Client: The target is probable cold shock protein A from Mycobacteriales: MAQGTVKWFNAEKGFGFIAPDDGSSDVFVHYSEIQGSGFRTLEENQKVEFEIGEGAKGPQAQNVTAL

The starting design is an 85-residue minibinder: QNNAANMSRAAIRRELRRIVTDNMDKFLTGEYESVDELIRQVRRVAGPAADELVRAVERAEGMSDWDKLIAASRAVLDIAERYSQ

In silico complex, binder last:
Amino acid sequence: MAQGTVKWFNAEKGFGFIAPDDGSSDVFVHYSEIQGSGFRTLEENQKVEFEIGEGAKGPQAQNVTAL
Amino acid sequence: QNNAANMSRAAIRRELRRIVTDNMDKFLTGEYESVDELIRQVRRVAGPAADELVRAVERAEGMSDWDKLIAASRAVLDIAERYSQ
Repeated sequence: MAQGTVKWFNAEKGFGFIAPDDGSSDVFVHYSEIQGSGFRTLEENQKVEFEIGEGAKGPQAQNVTAL
Repeated sequence: QNNAANMSRAAIRRELRRIVTDNMDKFLTGEYESVDELIRQVRRVAGPAADELVRAVERAEGMSDWDKLIAASRAVLDIAERYSQ
């Protein structure tokens, strides 16, 4: 599990980037990886916990949980 | 429209973010054209700042199309933040 902050997220398109707390490269996030039962979206500057995994297109954030 | 050649700093940042969003969306839906087209879009908006994007794409040469797009997107977003003042 890693922690980071949402750099930006486009709710209309359903994706964005997370800036990891350790200063490593920004990570792509798709809305389908956001955990929860409601509308799956993130806000700019939202703190999150996530894993880096292999998506259908390549590396991305997975199991993203708002903190 | 001639507005792209004489945009404000805030408009440039907004347009650069839209270029990233649009190309990522196209990649996810199978409509993505190429990193060369992305570079052209950025150069039209940010001029010489697009040289940083070209270097990022060159560093990603030999990688998958996804890795190249991610590297390009990060470079464009870094460029966009320089217009946030």

Where does it sit?

Consultant: Binder helices 1 and 4 lie against target strands that expose the aromatic residues W8, F15, F17 and F28. Around them are the target's charged K7, K13, D26, E44 and K57. All structures and outcomes here are computed, with nothing measured in a lab.

Client: Binder M24, in helix 1, rests on target F15 and F28. What does M24→N do?

Consultant: It is expected to hurt, so M24 stays. The variant has no reliable pose, but a short, polar amide probably suits these rings less than methionine does.

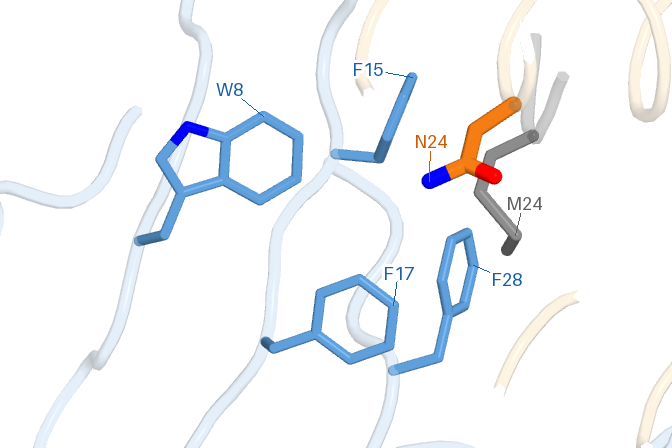
M24→N near target W8, F15, F17 and F28, with the old side chain gray, the new one orange and target residues blue. Throughout, dashed lines are the polar contacts of just the one model drawn; the discussion ignores those that don't recur across predictions.

Client: In helix 4, W66 touches target F28, K57 and G58 and hydrogen-bonds to the P59 backbone. How about W66→M?

Consultant: The modelled interaction gets stronger, and this becomes the working design. M66 keeps only F28, while binder I70 gains target D26 and binder R74 gains target K7. A slimmer side chain may let the helix settle better.

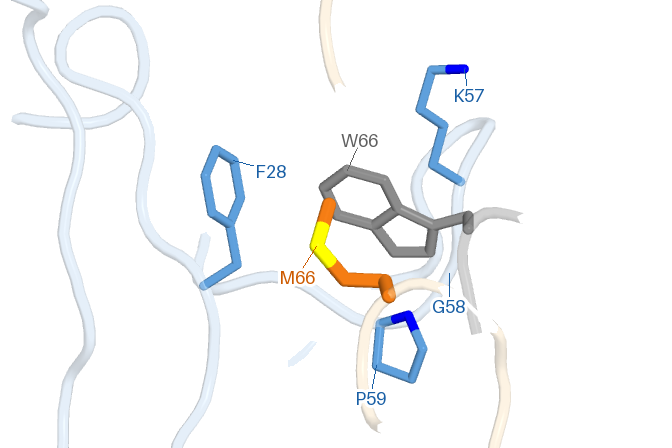
W66→M beside target F28, K57, G58 and P59.

Client: What about M66→G with L77→M? M66 meets target F28, and L77, along the same helix, meets target W8 and F17.

Consultant: The pair underperforms badly in silico and is dropped. Its placement is uncertain. Glycine removes the side chain and tends to destabilize helices, though either substitution could be responsible.

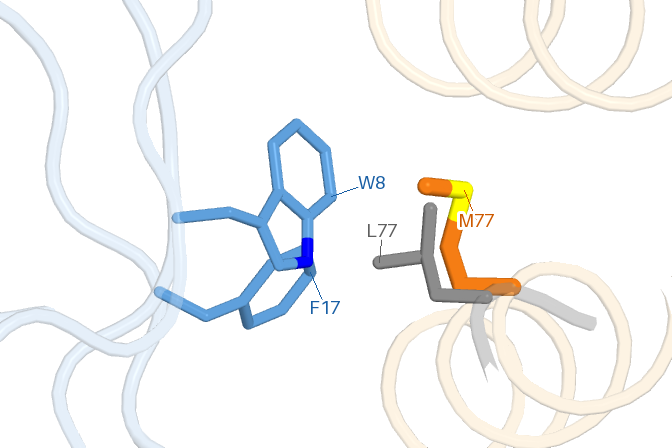
L77→M beside target W8 and F17.

Client: Also in helix 4, I70 touches target F17, D26 and F28, and S73 touches F17. And I70→Y with S73→D?

Consultant: That is predicted to be strongly deleterious, so neither is kept. No dependable pose emerges. Tyrosine may crowd the site, and aspartate may bury a charge against F17.

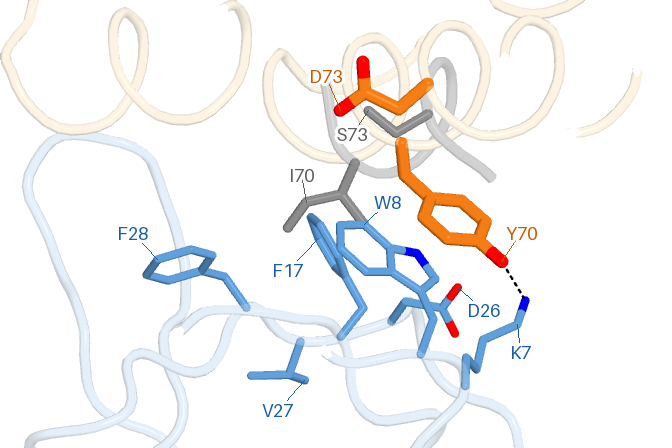
I70→Y and S73→D near target W8, F17, D26 and F28.

Client: Helix 1's D25 salt-bridges target K13 and touches F15, while binder L77 covers target W8 and F17. What of D25→E with L77→I?

Consultant: This variant outperforms the working design in silico and replaces it. E25 keeps the same partners, and I77 touches just W8 here. Glutamate's reach or isoleucine's shape may fit better, but the contacts don't settle which.

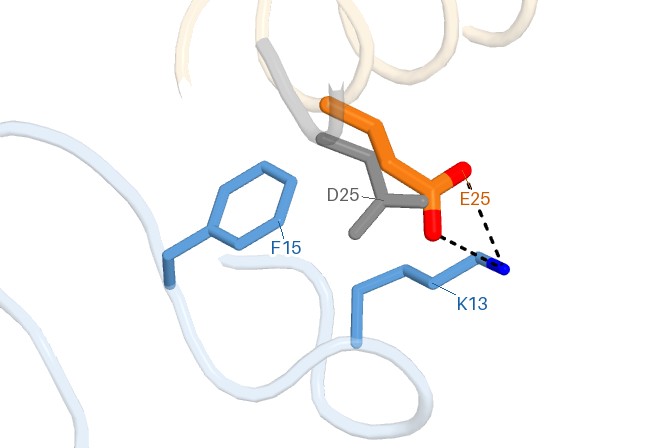
D25→E beside target K13 and F15.

Client: In helix 1, R17 now pairs with target E44, and E25 with target K13. What follows from R17→L and E25→D?

Consultant: The modelled interaction gets much weaker, and both are discarded. The binder cannot be placed reliably. Leucine cannot form a salt bridge, and shortening the acid may add to the cost.

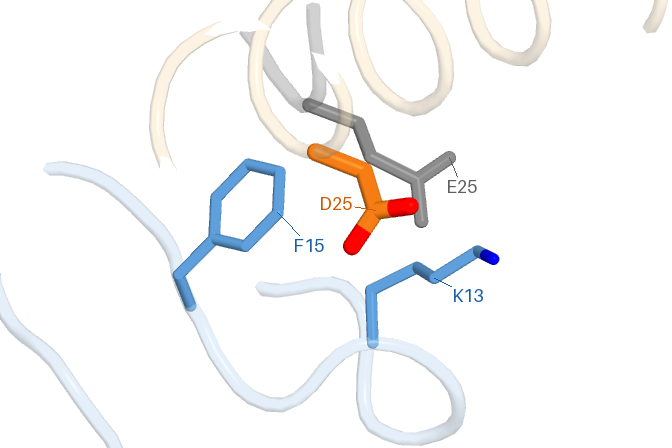
E25→D beside target K13 and F15.

Client: Suppose E25→D comes with M66→W. E25 lies against target K13 and F15, and M66 now against target F28 and K57.

Consultant: Restoring these starting residues is expected to hurt considerably, so E25 and M66 remain. D25 still pairs with K13, and W66 regains its hydrogen bond to target P59. Among other shifts, binder M24 trades target W8 for F17, and binder I70 loses target D26. Overall seating may matter more than that hydrogen bond.

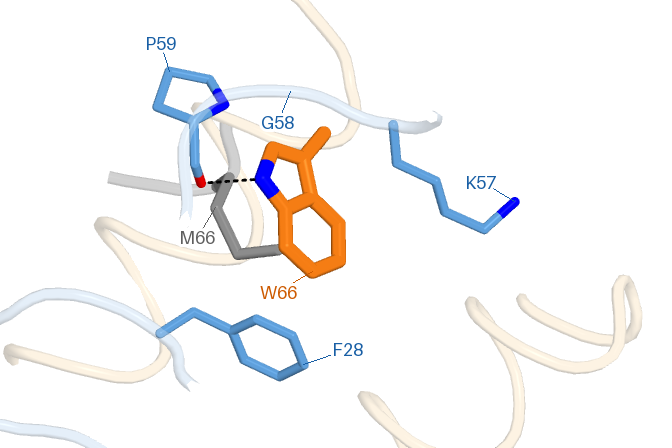
M66→W beside target F28, K57, G58 and P59.

Client: Helix 1's L28 rests on target F15 and F28. Helix 4's R74 salt-bridges target D26 and lies against F17 and the like-charged K7. How do L28→M and R74→T fare?

Consultant: They underperform by a wide margin in silico and are set aside. No pose is trustworthy. Threonine would relieve repulsion with K7, but losing arginine's reach and salt bridge plausibly costs more. M28 may contribute too.

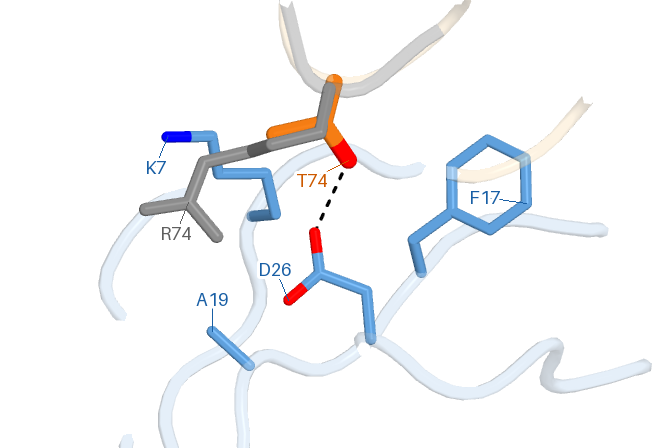
R74→T near target K7, F17, A19 and D26.

Client: Neither G30, in a binder loop, nor A56, in helix 3, consistently touches the target. What about G30→D with A56→R?

Consultant: The pair is predicted to be beneficial and joins the working design. D30 forms a salt bridge with target K57, while R56 has no stable target partner. The bridge is the likelier explanation, though neither substitution appears alone.

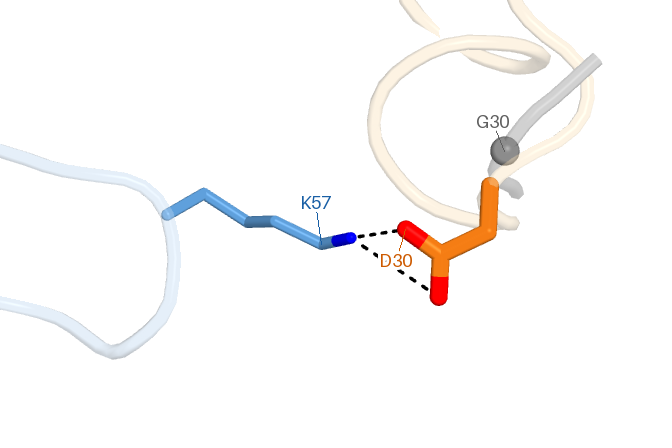
G30→D beside target K57.

Client: And E25→L with M66→N, where E25 meets target K13 and F15, and M66 meets target F28 and K57?

Consultant: Together they are expected to hurt greatly, and the working design stands. The pose is unresolved, but leucine removes the charge facing K13, and asparagine probably makes a poor partner for F28.

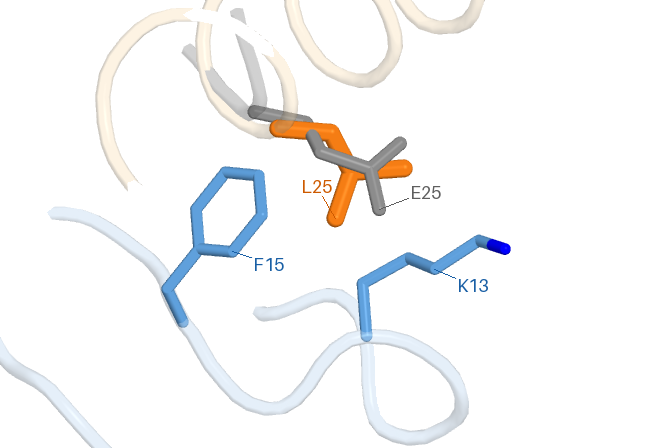
E25→L beside target K13 and F15.

Client: N23 in helix 1 and A72 in helix 4 have no lasting target contact. What do N23→Y and A72→L do?

Consultant: With them the modelled interaction gets stronger, and both carry forward. Neither engages the target, yet binder M24 gains target F17 and binder M66 gains target P59. The larger side chains may adjust how the helices sit, an indirect effect the contacts cannot confirm.

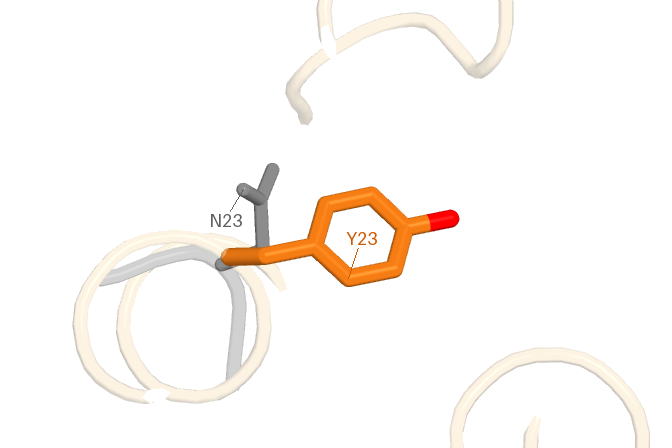
N23→Y, with no target residue close enough to draw.

Client: Binder R17 pairs with target E44, and binder R74 with target D26, alongside K7 and F17. How about R17→K with R74→M?

Consultant: This variant is predicted to be highly deleterious and is not kept. K17 holds no steady contact, and M74 retains only F17. Binder V20 and T21 also lose target W8, and M66 loses target P59. The arginine bridges may help hold the neighboring packing in place.

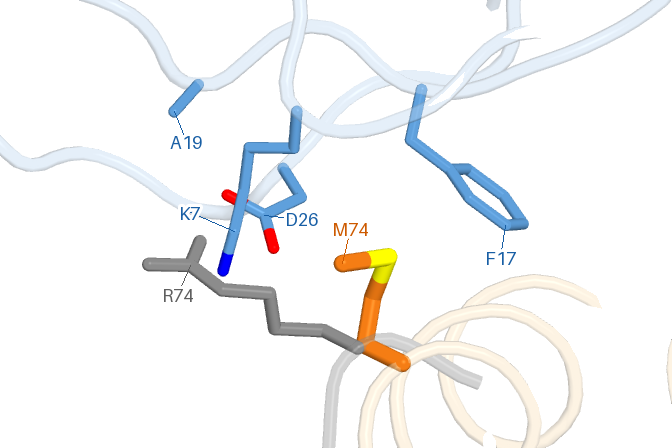
R74→M near target K7, F17, A19 and D26.

Client: What of R74→K with I77→V? R74 has those same partners, and I77 now touches target W8 and F17.

Consultant: The modelled interaction gets far weaker, so R74 and I77 stay. There is no convincing pose. Lysine keeps the charge but lacks arginine's flat head, and valine is a carbon smaller, so shape probably matters at one or both positions.

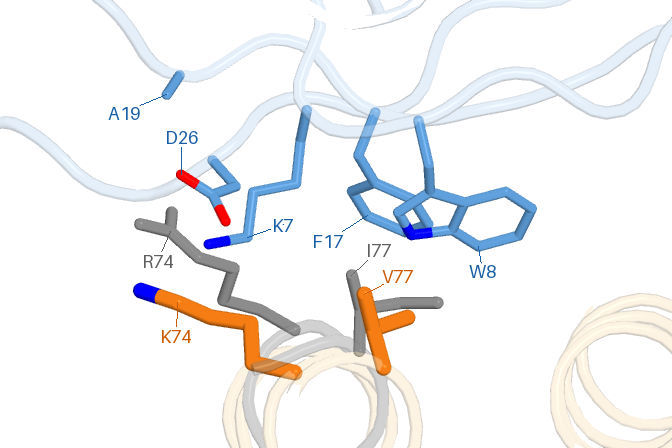
R74→K and I77→V near target K7, W8, F17 and D26.

Client: Binder R17 and D30 salt-bridge target E44 and K57, respectively. What happens with R17→Y and D30→E?

Consultant: In silico the variant underperforms severely and is dropped. E30 keeps its bridge, while Y17 leaves E44 for target W8. Binder V20 loses W8, and M66 loses target P59. I suspect the tyrosine, which may displace V20, but its effect isn't isolated.

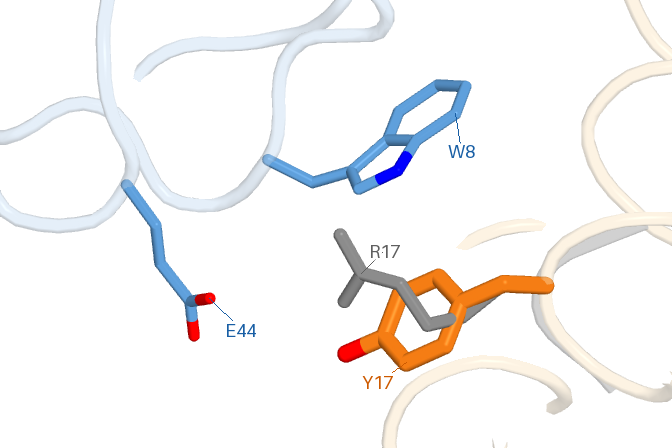
R17→Y beside target W8 and E44.

Client: Helix 1's F27 lies against target K57, with a backbone hydrogen bond too, and I77 covers target W8 and F17. And F27→I with I77→K?

Consultant: They are expected to hurt substantially, and neither carries forward. I27 keeps only the hydrogen bond. K77 leaves the rings for target K7 and a bridge to E44, which binder R17 loses. Binder D22 and D65 gain bridges to target K13 and K57, but extra charge pairs apparently cannot replace the lost packing.

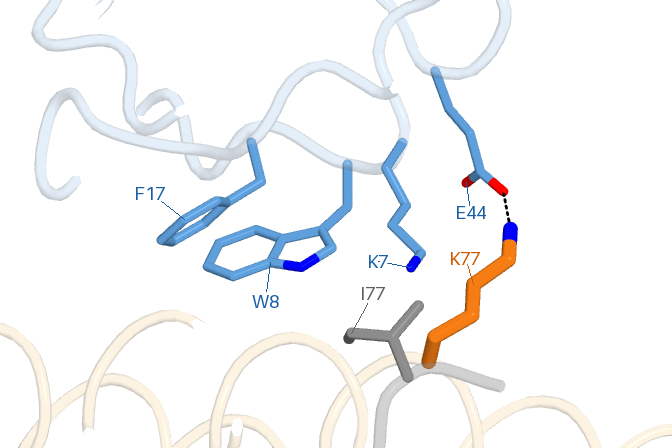
I77→K near target K7, W8, F17 and E44.

Client: In helix 4, I70 meets target F17, D26 and F28, and D78 pairs with target K7. What about I70→V with D78→R?

Consultant: That is predicted to be deleterious, leaving the working design unchanged. V70 keeps the same neighbors, but R78 has no stable partner. Reversing the charge near K7 is the likely cost, though valine may also pack less snugly.

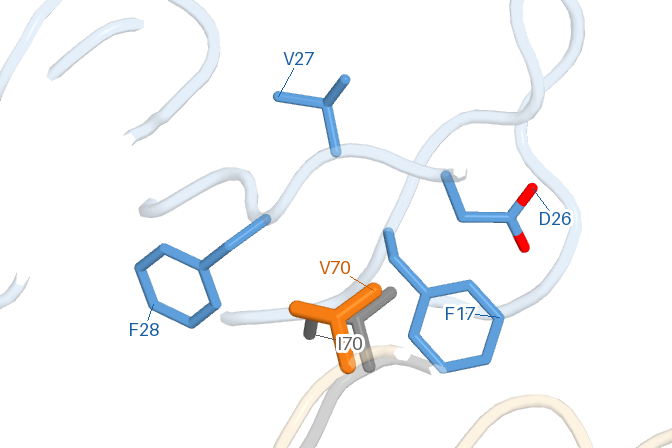
I70→V beside target F17, D26, V27 and F28.

Client: Binder E25 touches target K13 and F15, and binder L28 touches target F15 and F28. How do E25→D and L28→Y fare?

Consultant: The modelled interaction gets much weaker, and both are rejected. Without a credible pose, I can only infer that tyrosine crowds the rings or that aspartate reaches K13 less comfortably.

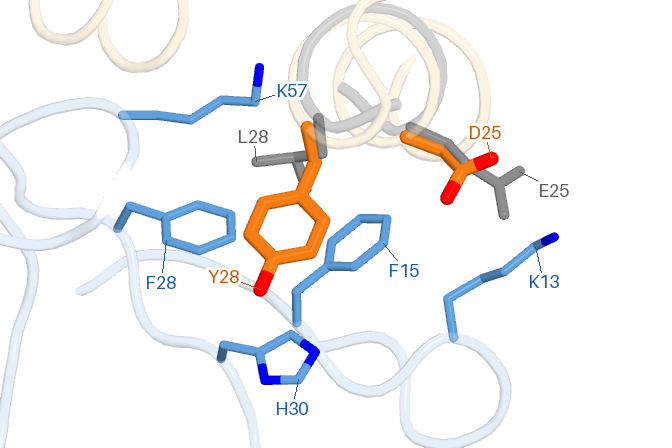
L28→Y and E25→D near target K13, F15, F28, H30 and K57.

Client: Which design comes out best overall?

Consultant: The one carrying N23→Y, D25→E, G30→D, A56→R, W66→M, A72→L and L77→I, which far outperforms the start in silico: QNNAANMSRAAIRRELRRIVTDYMEKFLTDEYESVDELIRQVRRVAGPAADELVRRVERAEGMSDMDKLIALSRAVIDIAERYSQ

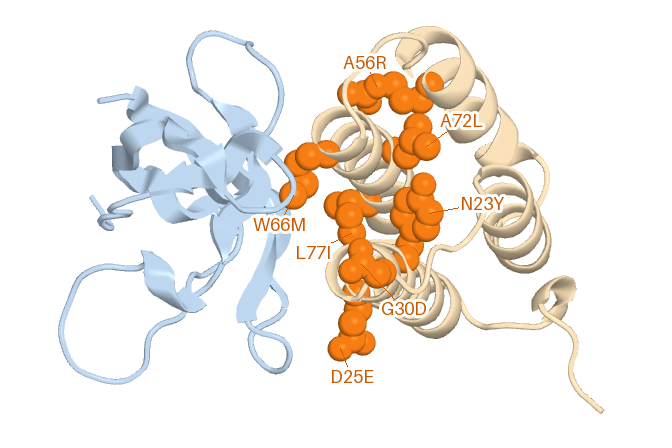
The final complex, with the target pale blue, the binder pale orange and side chains that differ from the start as orange spheres.

Client: So what does this target want from a binder?

Consultant: The predictions favor medium-sized nonpolar side chains over its aromatic patch. Binder M24 spans target W8, F15, F17 and F28, supported by binder V20, L28, M66, I70 and I77. Binder T21 hydrogen-bonds to target N10, and binder F27 lies along target K57.

Around that patch, they favor complementary charges: binder R17 and R74 for target E44 and D26, and binder E25, D30 and D78 for target K13, K57 and K7.

They argue against polar or bulkier aromatic replacements over the rings, and against removing or reversing the surrounding charges. Only methionine over asparagine at binder position 24 and over tryptophan at 66 rest on single substitutions, so the other preferences are less certain.